# A nanobody against an actinomycete helix-turn-helix protein

How does a nanobody hold a surface where charged, polar and greasy groups lie side by side? This site, on a helix-turn-helix domain-containing protein from Actinomycetes, mixes helices bearing acids, hydroxyls and aromatic rings with loops that offer hydrophobic side chains and backbone. A binder has to cover the nonpolar parts while finding partners for the polar groups it buries. No binding measurements enter this discussion; every structure and outcome is predicted.

The target sequence: MEPLLTAEDLATYLGIPVSTVRDWRCDGKGPCGVWVGKHLRYLVSDVHAWLTEQRELRPGEQPKGR

The starting nanobody: QVQLVESGGGLVQAGGSLRLSCAASGFTLRNAAVHWYRQAPGKEREWVAAILMRVGMTHYADSVKGRFTISRDNAKNTVYLQMNSLKPEDTAVYYCNVTLTVSYYAVVHYWGQGTQVTVSS

Predicted structure:
Amino acid sequence: MEPLLTAEDLATYLGIPVSTVRDWRCDGKGPCGVWVGKHLRYLVSDVHAWLTEQRELRPGEQPKGR
Amino acid sequence: QVQLVESGGGLVQAGGSLRLSCAASGFTLRNAAVHWYRQAPGKEREWVAAILMRVGMTHYADSVKGRFTISRDNAKNTVYLQMNSLKPEDTAVYYCNVTLTVSYYAVVHYWGQGTQVTVSS
């Protein structure tokens, strides 16, 4: 079974502060989450799909993604 | 005292295998992300693979996918990189990076000294 990531897990994996991951939620950015009751979690597959969207088309060119 | 020590590098013929180790002391890797990077002479440092220690999630650069496997031993506070089907292009100094979330606002990084991998044709 694919593990569910917390916001802290995601932040640690990406090497950024938890506050930044949380700010993405407010801004409508970042990977899609999954609600398990009142708790937000992330599927590994959704994180990786989101990362693929963040790739530049060319060095310095804005990515097409959220 | 915090320390990361990479080991397992060496000289190997193309098609061969090596296993690198990254052992931490002075702190636990249990909740860390561990990354392997490599840097060939005259080139930029390149990300290779990652493991999120808490859950065991792994991810690989396209250039090594299917040939390299990252794994963990939480009891030994160690991460391994198994490198199979090695190519001359894999020649580089390999570095272990540990990322820890230390607060809501901050992460810290620890780097090892690097271990040389040389693949002869």
């Amino acid at each position: 079974m694919e593990p569910l990531l917390t916001a802290e897990d995601l932040a640690t994996y990406l090497g950024i502060p938890v506050s930044t991951v949380r700010d993405w939620r407010c801004d409508g950015k970042g990977p899609c989450g999954v609600w398990v009751g009142k708790h937000l979690r992330y599927l590994v597959s959704d994180v990786h799909a989101w990362l693929t969207e963040q790739r530049e088309l060319r060095p310095g060119e804005q990515p097409k993604g959220r | 005292q915090v320390q990361l020590v990479e080991s397992g590098g060496g000289l190997v013929q193309a098609g061969g295998s090596l296993r690198l180790s990254c052992a931490a002391s002075g702190f636990t890797l249990r909740n860390a992300a561990v990354h392997w990077y490599r840097q060939a002479p005259g080139k930029e440092r390149e990300w290779v693979a990652a493991i999120l220690m808490r859950v065991g999630m792994t991810h690989y650069a396209d250039s090594v996918k299917g040939r390299f496997t990252i794994s963990r031993d939480n009891a030994k506070n160690t991460v391994y990189l198994q490198m199979n089907s090695l190519k001359p292009e894999d020649t580089a100094v390999y570095y272990c990076n540990v990322t820890l979330t230390v607060s809501y606002y901050a992460v810290v990084h620890y780097w090892g000294q690097g271990t040389q991998v040389t693949v002869s044709s």

Residues are numbered sequentially along each chain, without an antibody numbering scheme. At the outset, the nanobody's CDR1 touches target Thr12, CDR2 reaches across target Pro3, Asp9, Tyr13, Val44 and His48, and CDR3 runs from target Glu8 to Arg22. Each candidate is compared with the parent sequence, the best design up to that point.

## CDR2 and CDR3 across the target's helices

Does L52R+M57F improve, impair or maintain binding? It likely impairs it severely. In the parent's CDR2, Leu52 rests against target Asp9, Thr12 and Tyr13, and Met57 against target Leu5, Tyr13 and Val44. The candidate cannot be placed reliably on the target. A long charged chain and a rigid ring may both fit this largely nonpolar patch poorly, but we cannot separate their effects.

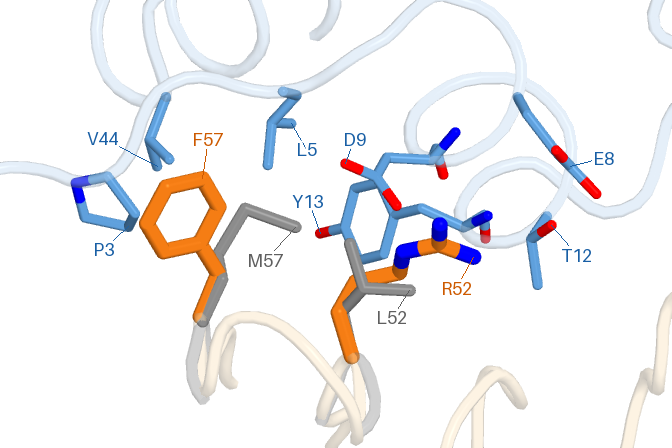
L52R+M57F overlaid on the parent's pose near target Leu5, Asp9, Tyr13 and Val44, with old side chains gray, new ones orange and target residues blue. The close-ups each come from a single predicted structure, whose polar contacts are dashed; only those that persist from model to model count as bonds in the text.

Is T58A+H109Y a better binder, a worse one or an equivalent? Worse, by prediction. Thr58 in CDR2 only grazes target His48, and His109 in CDR3 only grazes target Gly15. Yet removing a hydroxyl from one and enlarging the ring of the other leaves the binding position uncertain. Such faint contacts do not explain the loss.

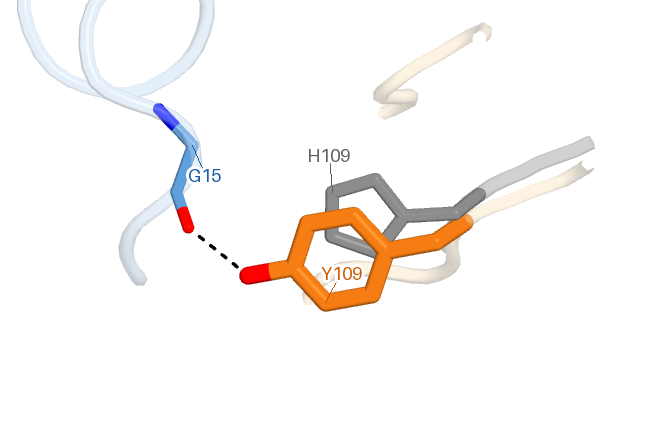
H109Y beside target Gly15.

How would you describe the impact of T101S+Y104F on binding? Negative, most likely. In CDR3, Thr101 leans on target Glu8 and hydrogen-bonds to target Thr12, whereas Ser101 merely brushes target Thr12 and Val18. Phe104 retains the tyrosine's backbone hydrogen bonds to target Val18 and Ser19, and its packing against those residues and Arg22. The visible loss is at 101, where threonine's methyl may help orient the hydroxyl, though neither replacement is tested alone.

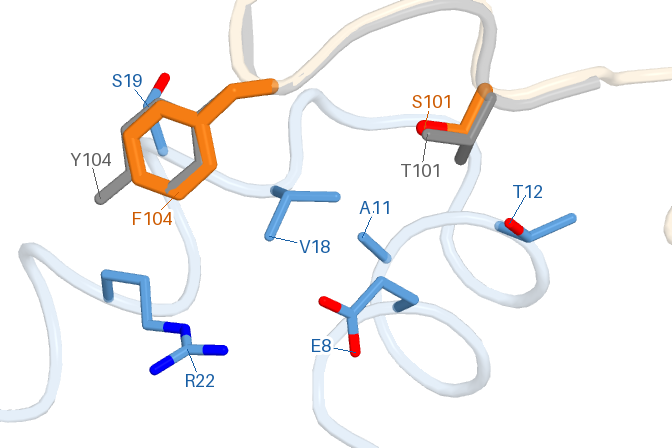
T101S+Y104F with target Glu8, Thr12, Val18, Ser19 and Arg22.

## The loop tips and their supporting residues

Would R54S+Y105K strengthen binding, weaken it or leave it unchanged? It likely weakens it a great deal. Arg54 in CDR2 forms a salt bridge with target Asp9, and Tyr105 in CDR3 lies against target Ser19. Serine cannot supply that charge, and lysine may be unwelcome near target Arg22. No dependable arrangement of the two proteins emerges.

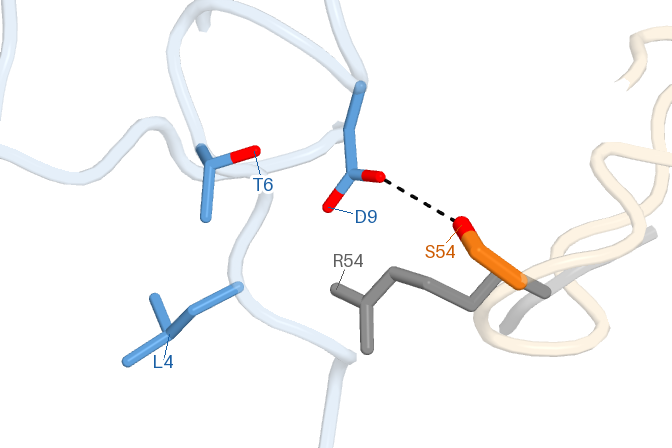
R54S near target Leu4, Thr6 and Asp9.

What do you make of T99S+H109Q: better, worse or equivalent? A better binder, in the prediction. Both sites are in CDR3. Before and after, residue 99 just skims target Thr12 and Gly15, and residue 109 skims Gly15. The gain appears in CDR1, where His35 now packs against target Tyr13 and hydrogen-bonds to its backbone. Slimmer side chains may let the nanobody settle closer. Both replacements enter the parent sequence.

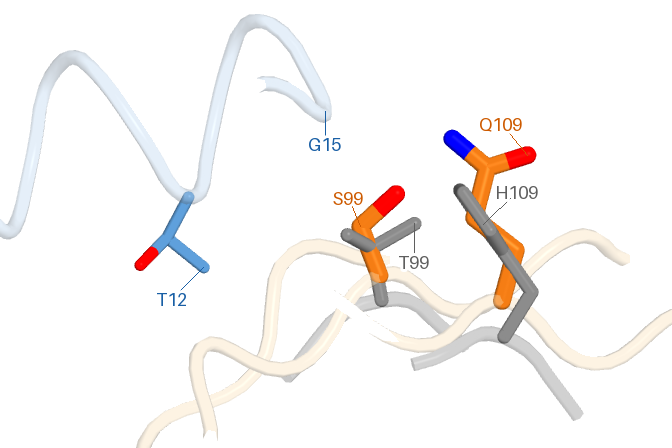
T99S+H109Q with target Thr12 and Gly15.

What impact would S99Y+V107W have? Strongly negative, most likely. Tyr99 reaches target Leu14 and Gly15, where serine made only glancing contact. Trp107 keeps valine's contacts with target Gly15 and Ile16, adds Pro17 and hydrogen-bonds to the Gly15 backbone. Elsewhere, the nanobody's Met57 gains target Pro3, but its Thr101 stops packing on target Glu8. Perhaps two large rings push CDR3 out of position; added contact need not mean a better fit.

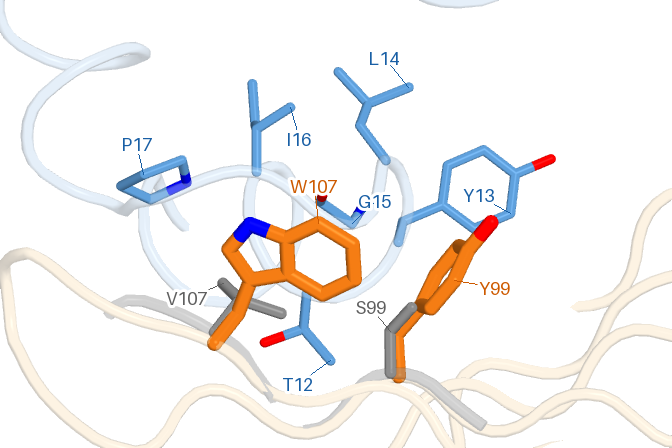
S99Y+V107W along target Thr12 to Pro17.

Will N31T+T58I improve, impair or maintain binding? It likely improves it. Residue 31 in CDR1 barely reaches target Thr12 in either form, and residue 58 in CDR2 has no lasting contact before or after. However, the nanobody's Met57 now meets target Pro3, and its Ser99 hydrogen-bonds to the target's Thr12 backbone. The β-branched replacements may act indirectly by steadying the loops. Both are carried forward.

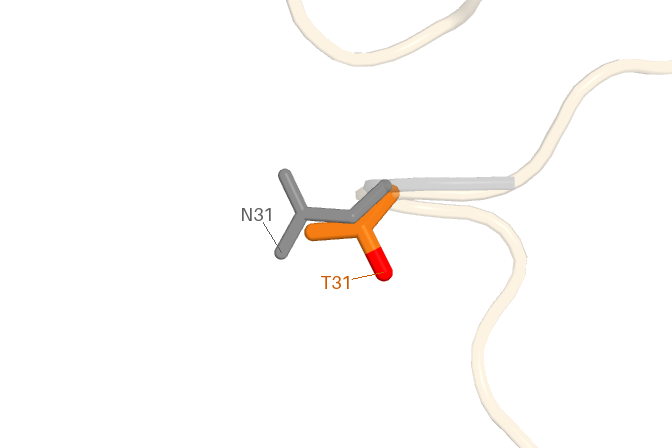
N31T, with no target residue close enough to be drawn.

Should R30S+M57A give a better, worse or equivalent binder? Predicted to be far worse, with no convincing placement on the target. Arg30 in CDR1 has no consistent target partner, while Met57 covers target Pro3, Tyr13 and Val44. Alanine offers less hydrophobic surface, but the arginine could matter indirectly, so this pair cannot tell us which replacement is responsible.

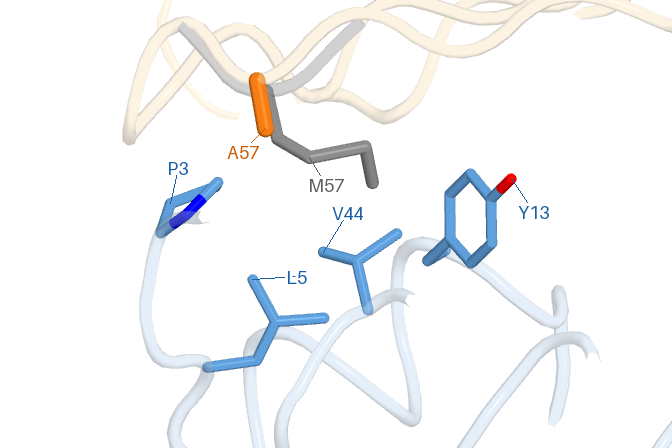
M57A overlaid on the parent's pose, with target Pro3, Leu5, Tyr13 and Val44.

And how would S99D+Y105K affect binding? Very negatively, most likely, and the proteins no longer settle into a clear complex. In the parent, Ser99 bonds to the backbone of target Thr12 and Tyr105 rests on target Ser19. Aspartate cannot readily donate a hydrogen bond as serine can, and its charge would be costly to bury. Lys105 has now appeared in two heavy losses, so it is also suspect.

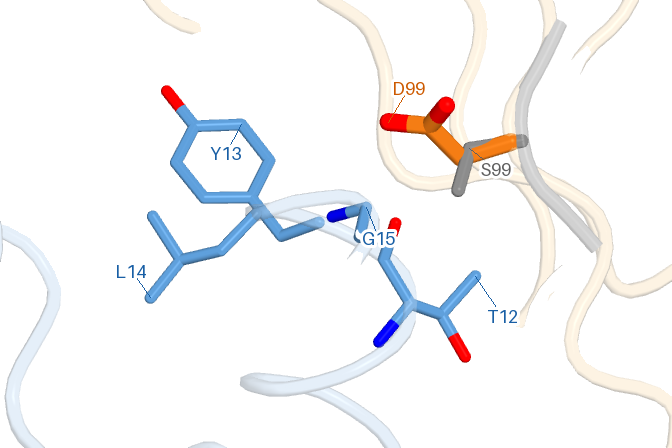
S99D overlaid on the parent's pose, beside target Thr12 to Gly15.

## Around target Pro3, Asp9 and Ser19

Do you expect R54F+Y105I to help binding, harm it or maintain it? It likely harms it greatly. Phenylalanine cannot replace Arg54's salt bridge to target Asp9, and isoleucine puts a branched hydrocarbon where the Tyr105 ring meets target Ser19. The candidate's position becomes uncertain. Nonpolar groups plausibly make poor partners for these polar target residues.

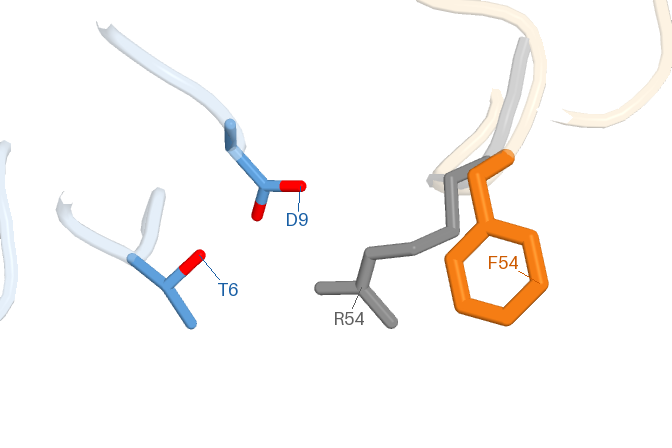
R54F overlaid on the parent's pose, near target Thr6 and Asp9.

How would you judge M57A+L100A: better, worse or equivalent? Better, according to the prediction. Ala57 still touches target Pro3 and Val44, giving up methionine's contact with Tyr13. In CDR3, Leu100 had no stable contact, and Ala100 just reaches target Thr12, perhaps because the trimmed loop sits differently. M57A fared badly with R30S on this same parent, so its partner matters, and methionine is evidently dispensable in this setting. Both alanines join the parent sequence.

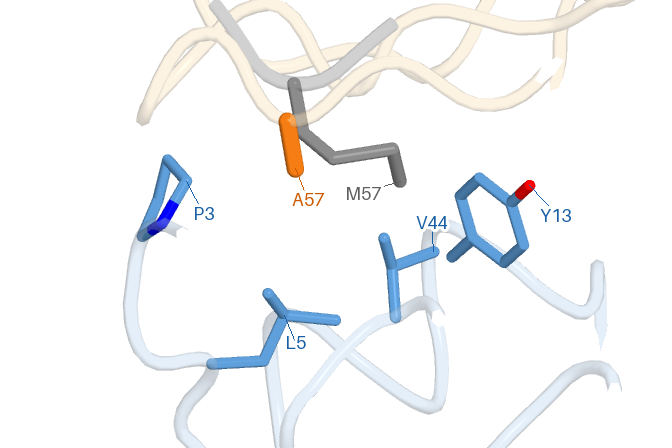
M57A with target Pro3, Leu5, Tyr13 and Val44.

What is the likely effect of V55N+A57Q? Sharply negative, with no trustworthy model of the complex. In CDR2, Val55 sits against target Pro3, and Ala57 against target Pro3 and Val44. Proline and valine side chains offer no hydrogen-bond partners, so two amides would probably give up water here for little return.

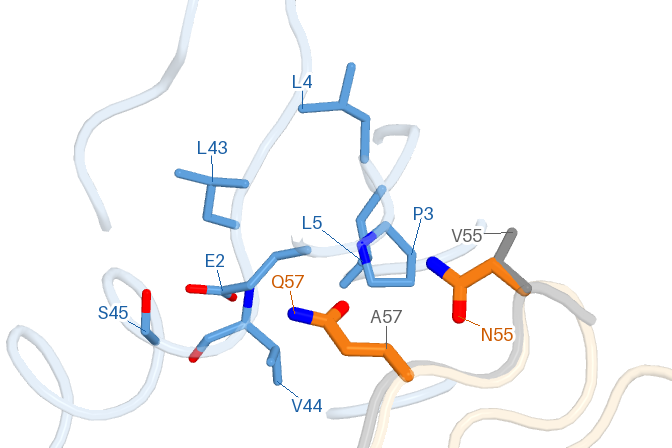
V55N+A57Q overlaid on the parent's pose, near target Pro3, Leu5 and Val44.

Does A57F+Y104E raise, lower or preserve affinity? It likely lowers it substantially. Phe57 keeps target Val44 but trades Pro3 for Tyr13. Glu104 retains the backbone bonds to target Val18 and Ser19 and adds a salt bridge with target Arg22. Meanwhile, two contacts the parent has acquired disappear: framework Trp47 against target His48, and Gln109's hydrogen bond to the target's Gly15 backbone. The ring at 57 may wedge the surfaces apart, though this pair cannot establish that.

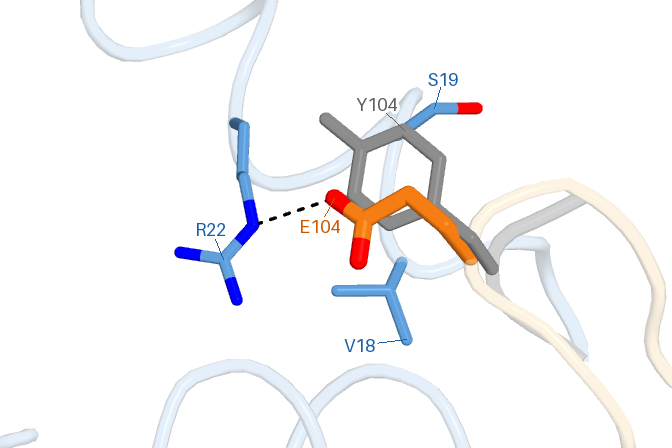
Y104E with target Val18, Ser19 and Arg22.

## Facing target Thr12 and the Val18 helix

Is A32L+Y105W better, worse or equivalent as a binder? Far worse, as modelled, and without a well-defined position on the target. Ala32 in CDR1 only brushes target Thr12, and Tyr105 lies on target Ser19. Both replacements add bulk. Leucine may crowd its own loop, or tryptophan may fit badly at the CDR3 tip; the light original contacts do not settle which.

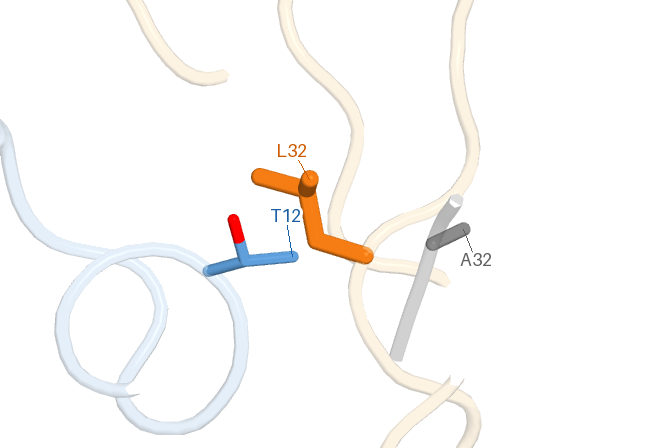
A32L overlaid on the parent's pose, beside target Thr12.

How would you rate the impact of Y104E+Y105D? Negligible, most likely. Glu104 preserves the backbone bonds to target Val18 and Ser19 and still packs on Val18, exchanging the ring's other packing for a salt bridge with target Arg22. Asp105 hydrogen-bonds to target Ser19 instead of resting against it. Polar interactions appear to compensate for the lost rings, which also points toward Phe57 as the trouble in A57F+Y104E. The parent sequence keeps its tyrosines.

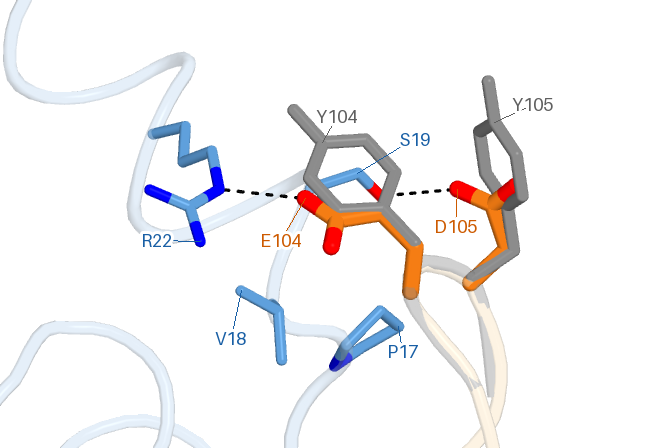
Y104E+Y105D with target Pro17, Val18, Ser19 and Arg22.

Would R54K+Y104F improve, impair or maintain binding? It likely impairs it badly. The nanobody shifts on the target: Lys54 fails to keep the salt bridge with target Asp9, and Phe104 loses its hold on target Val18, Ser19 and Arg22. Since Phe104 kept those contacts in an earlier candidate, lysine is the stronger suspect. It has arginine's charge but lacks the flat guanidinium group that pairs so well with a carboxylate.

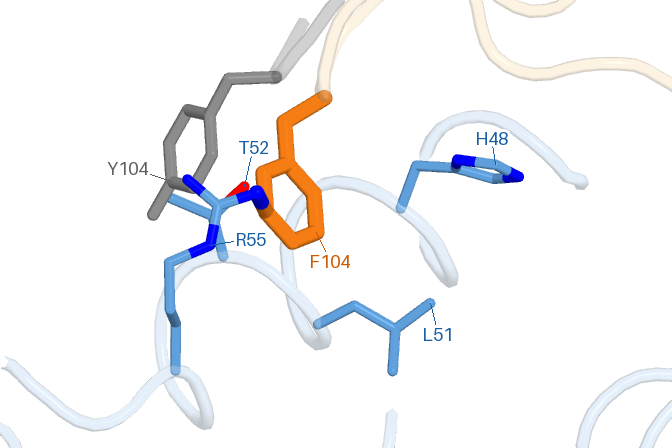
Y104F with the parent laid onto the candidate's pose, near target His48, Leu51, Thr52 and Arg55.

Where does A32H+T101I fall: better, worse or equivalent? Much worse, by prediction, with no reliable placement. Histidine adds a ring where Ala32 scarcely meets target Thr12. Isoleucine keeps the branching of Thr101, which packs on target Glu8, but lacks the hydroxyl for bonding to target Thr12. Taken with Ser101, this suggests that both features matter, although crowding at 32 could also explain the loss.

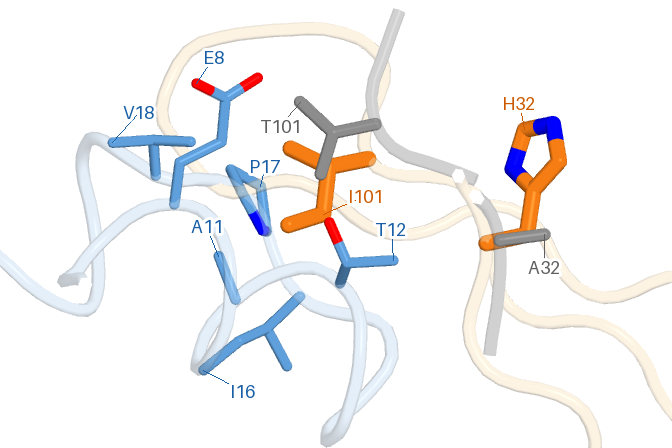
A32H+T101I overlaid on the parent's pose, near target Glu8, Ala11, Thr12 and Val18.

What would A33Q+L52K do to binding? The impact is most likely strongly negative. Ala33 in CDR1 fits against target Thr12 and Tyr13, while Leu52 now covers target Leu5, Asp9 and Thr12. The candidate finds no credible seat on the target. Long polar chains probably overfill this close-packed spot, and neither lysine nor arginine at 52 has shown a benefit from the nearby target Asp9.

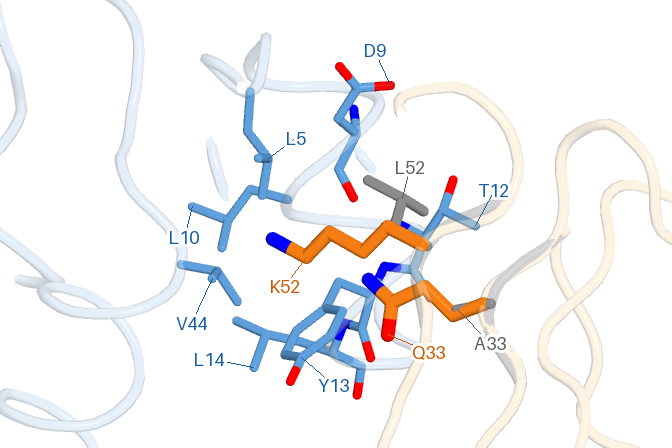
A33Q+L52K overlaid on the parent's pose, near target Leu5, Asp9, Thr12 and Tyr13.

## What this target asks of a binder

The best design carries N31T+M57A+T58I+T99S+L100A+H109Q. It is predicted to bind far better than the starting nanobody, with moderate confidence in the modelled interface.

Its sequence: QVQLVESGGGLVQAGGSLRLSCAASGFTLRTAAVHWYRQAPGKEREWVAAILMRVGAIHYADSVKGRFTISRDNAKNTVYLQMNSLKPEDTAVYYCNVSATVSYYAVVQYWGQGTQVTVSS

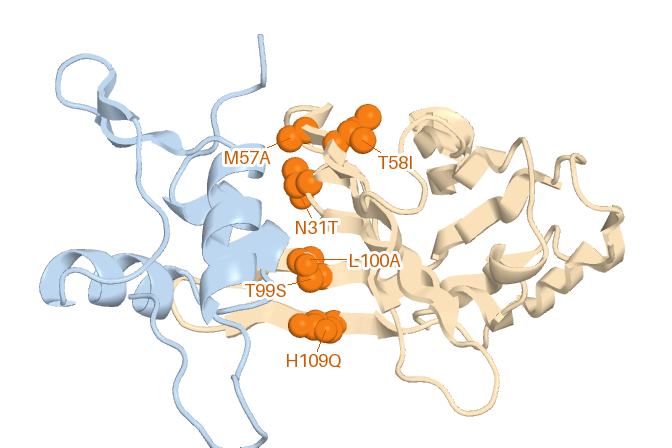
The final complex, with the target pale blue, the nanobody pale orange and side chains that differ from the start shown as orange spheres.

Because replacements came in pairs, preferences at single positions remain inferences. The predictions favor a close fit around target Thr12 and Tyr13, supplied by the nanobody's Ala33, Ala50 and Leu52, with His35, Ser99 and Gln109 bonding to the target backbone at Tyr13, Thr12 and Gly15. They favor arginine at 54 for target Asp9, and threonine at 101 for target Glu8 and Thr12.

Modest nonpolar side chains suit the flanks: Val55 and Ala57 by target Pro3 and Val44, and Val107 by target Gly15 and Ile16. The nanobody's Trp47 and His59 cover target His48. At the CDR3 tip, residue 104 holds target Val18 and Ser19 through its backbone, and positions 104 and 105 accept either two tyrosines or a glutamate and an aspartate.

The predictions discourage added bulk at 32, 33, 99 and 107, positive charge at 52 or 105, negative charge at 99, amides at 55 and 57, and phenylalanine at 57. What they favor is keeping the polar anchors and using compact side chains around them.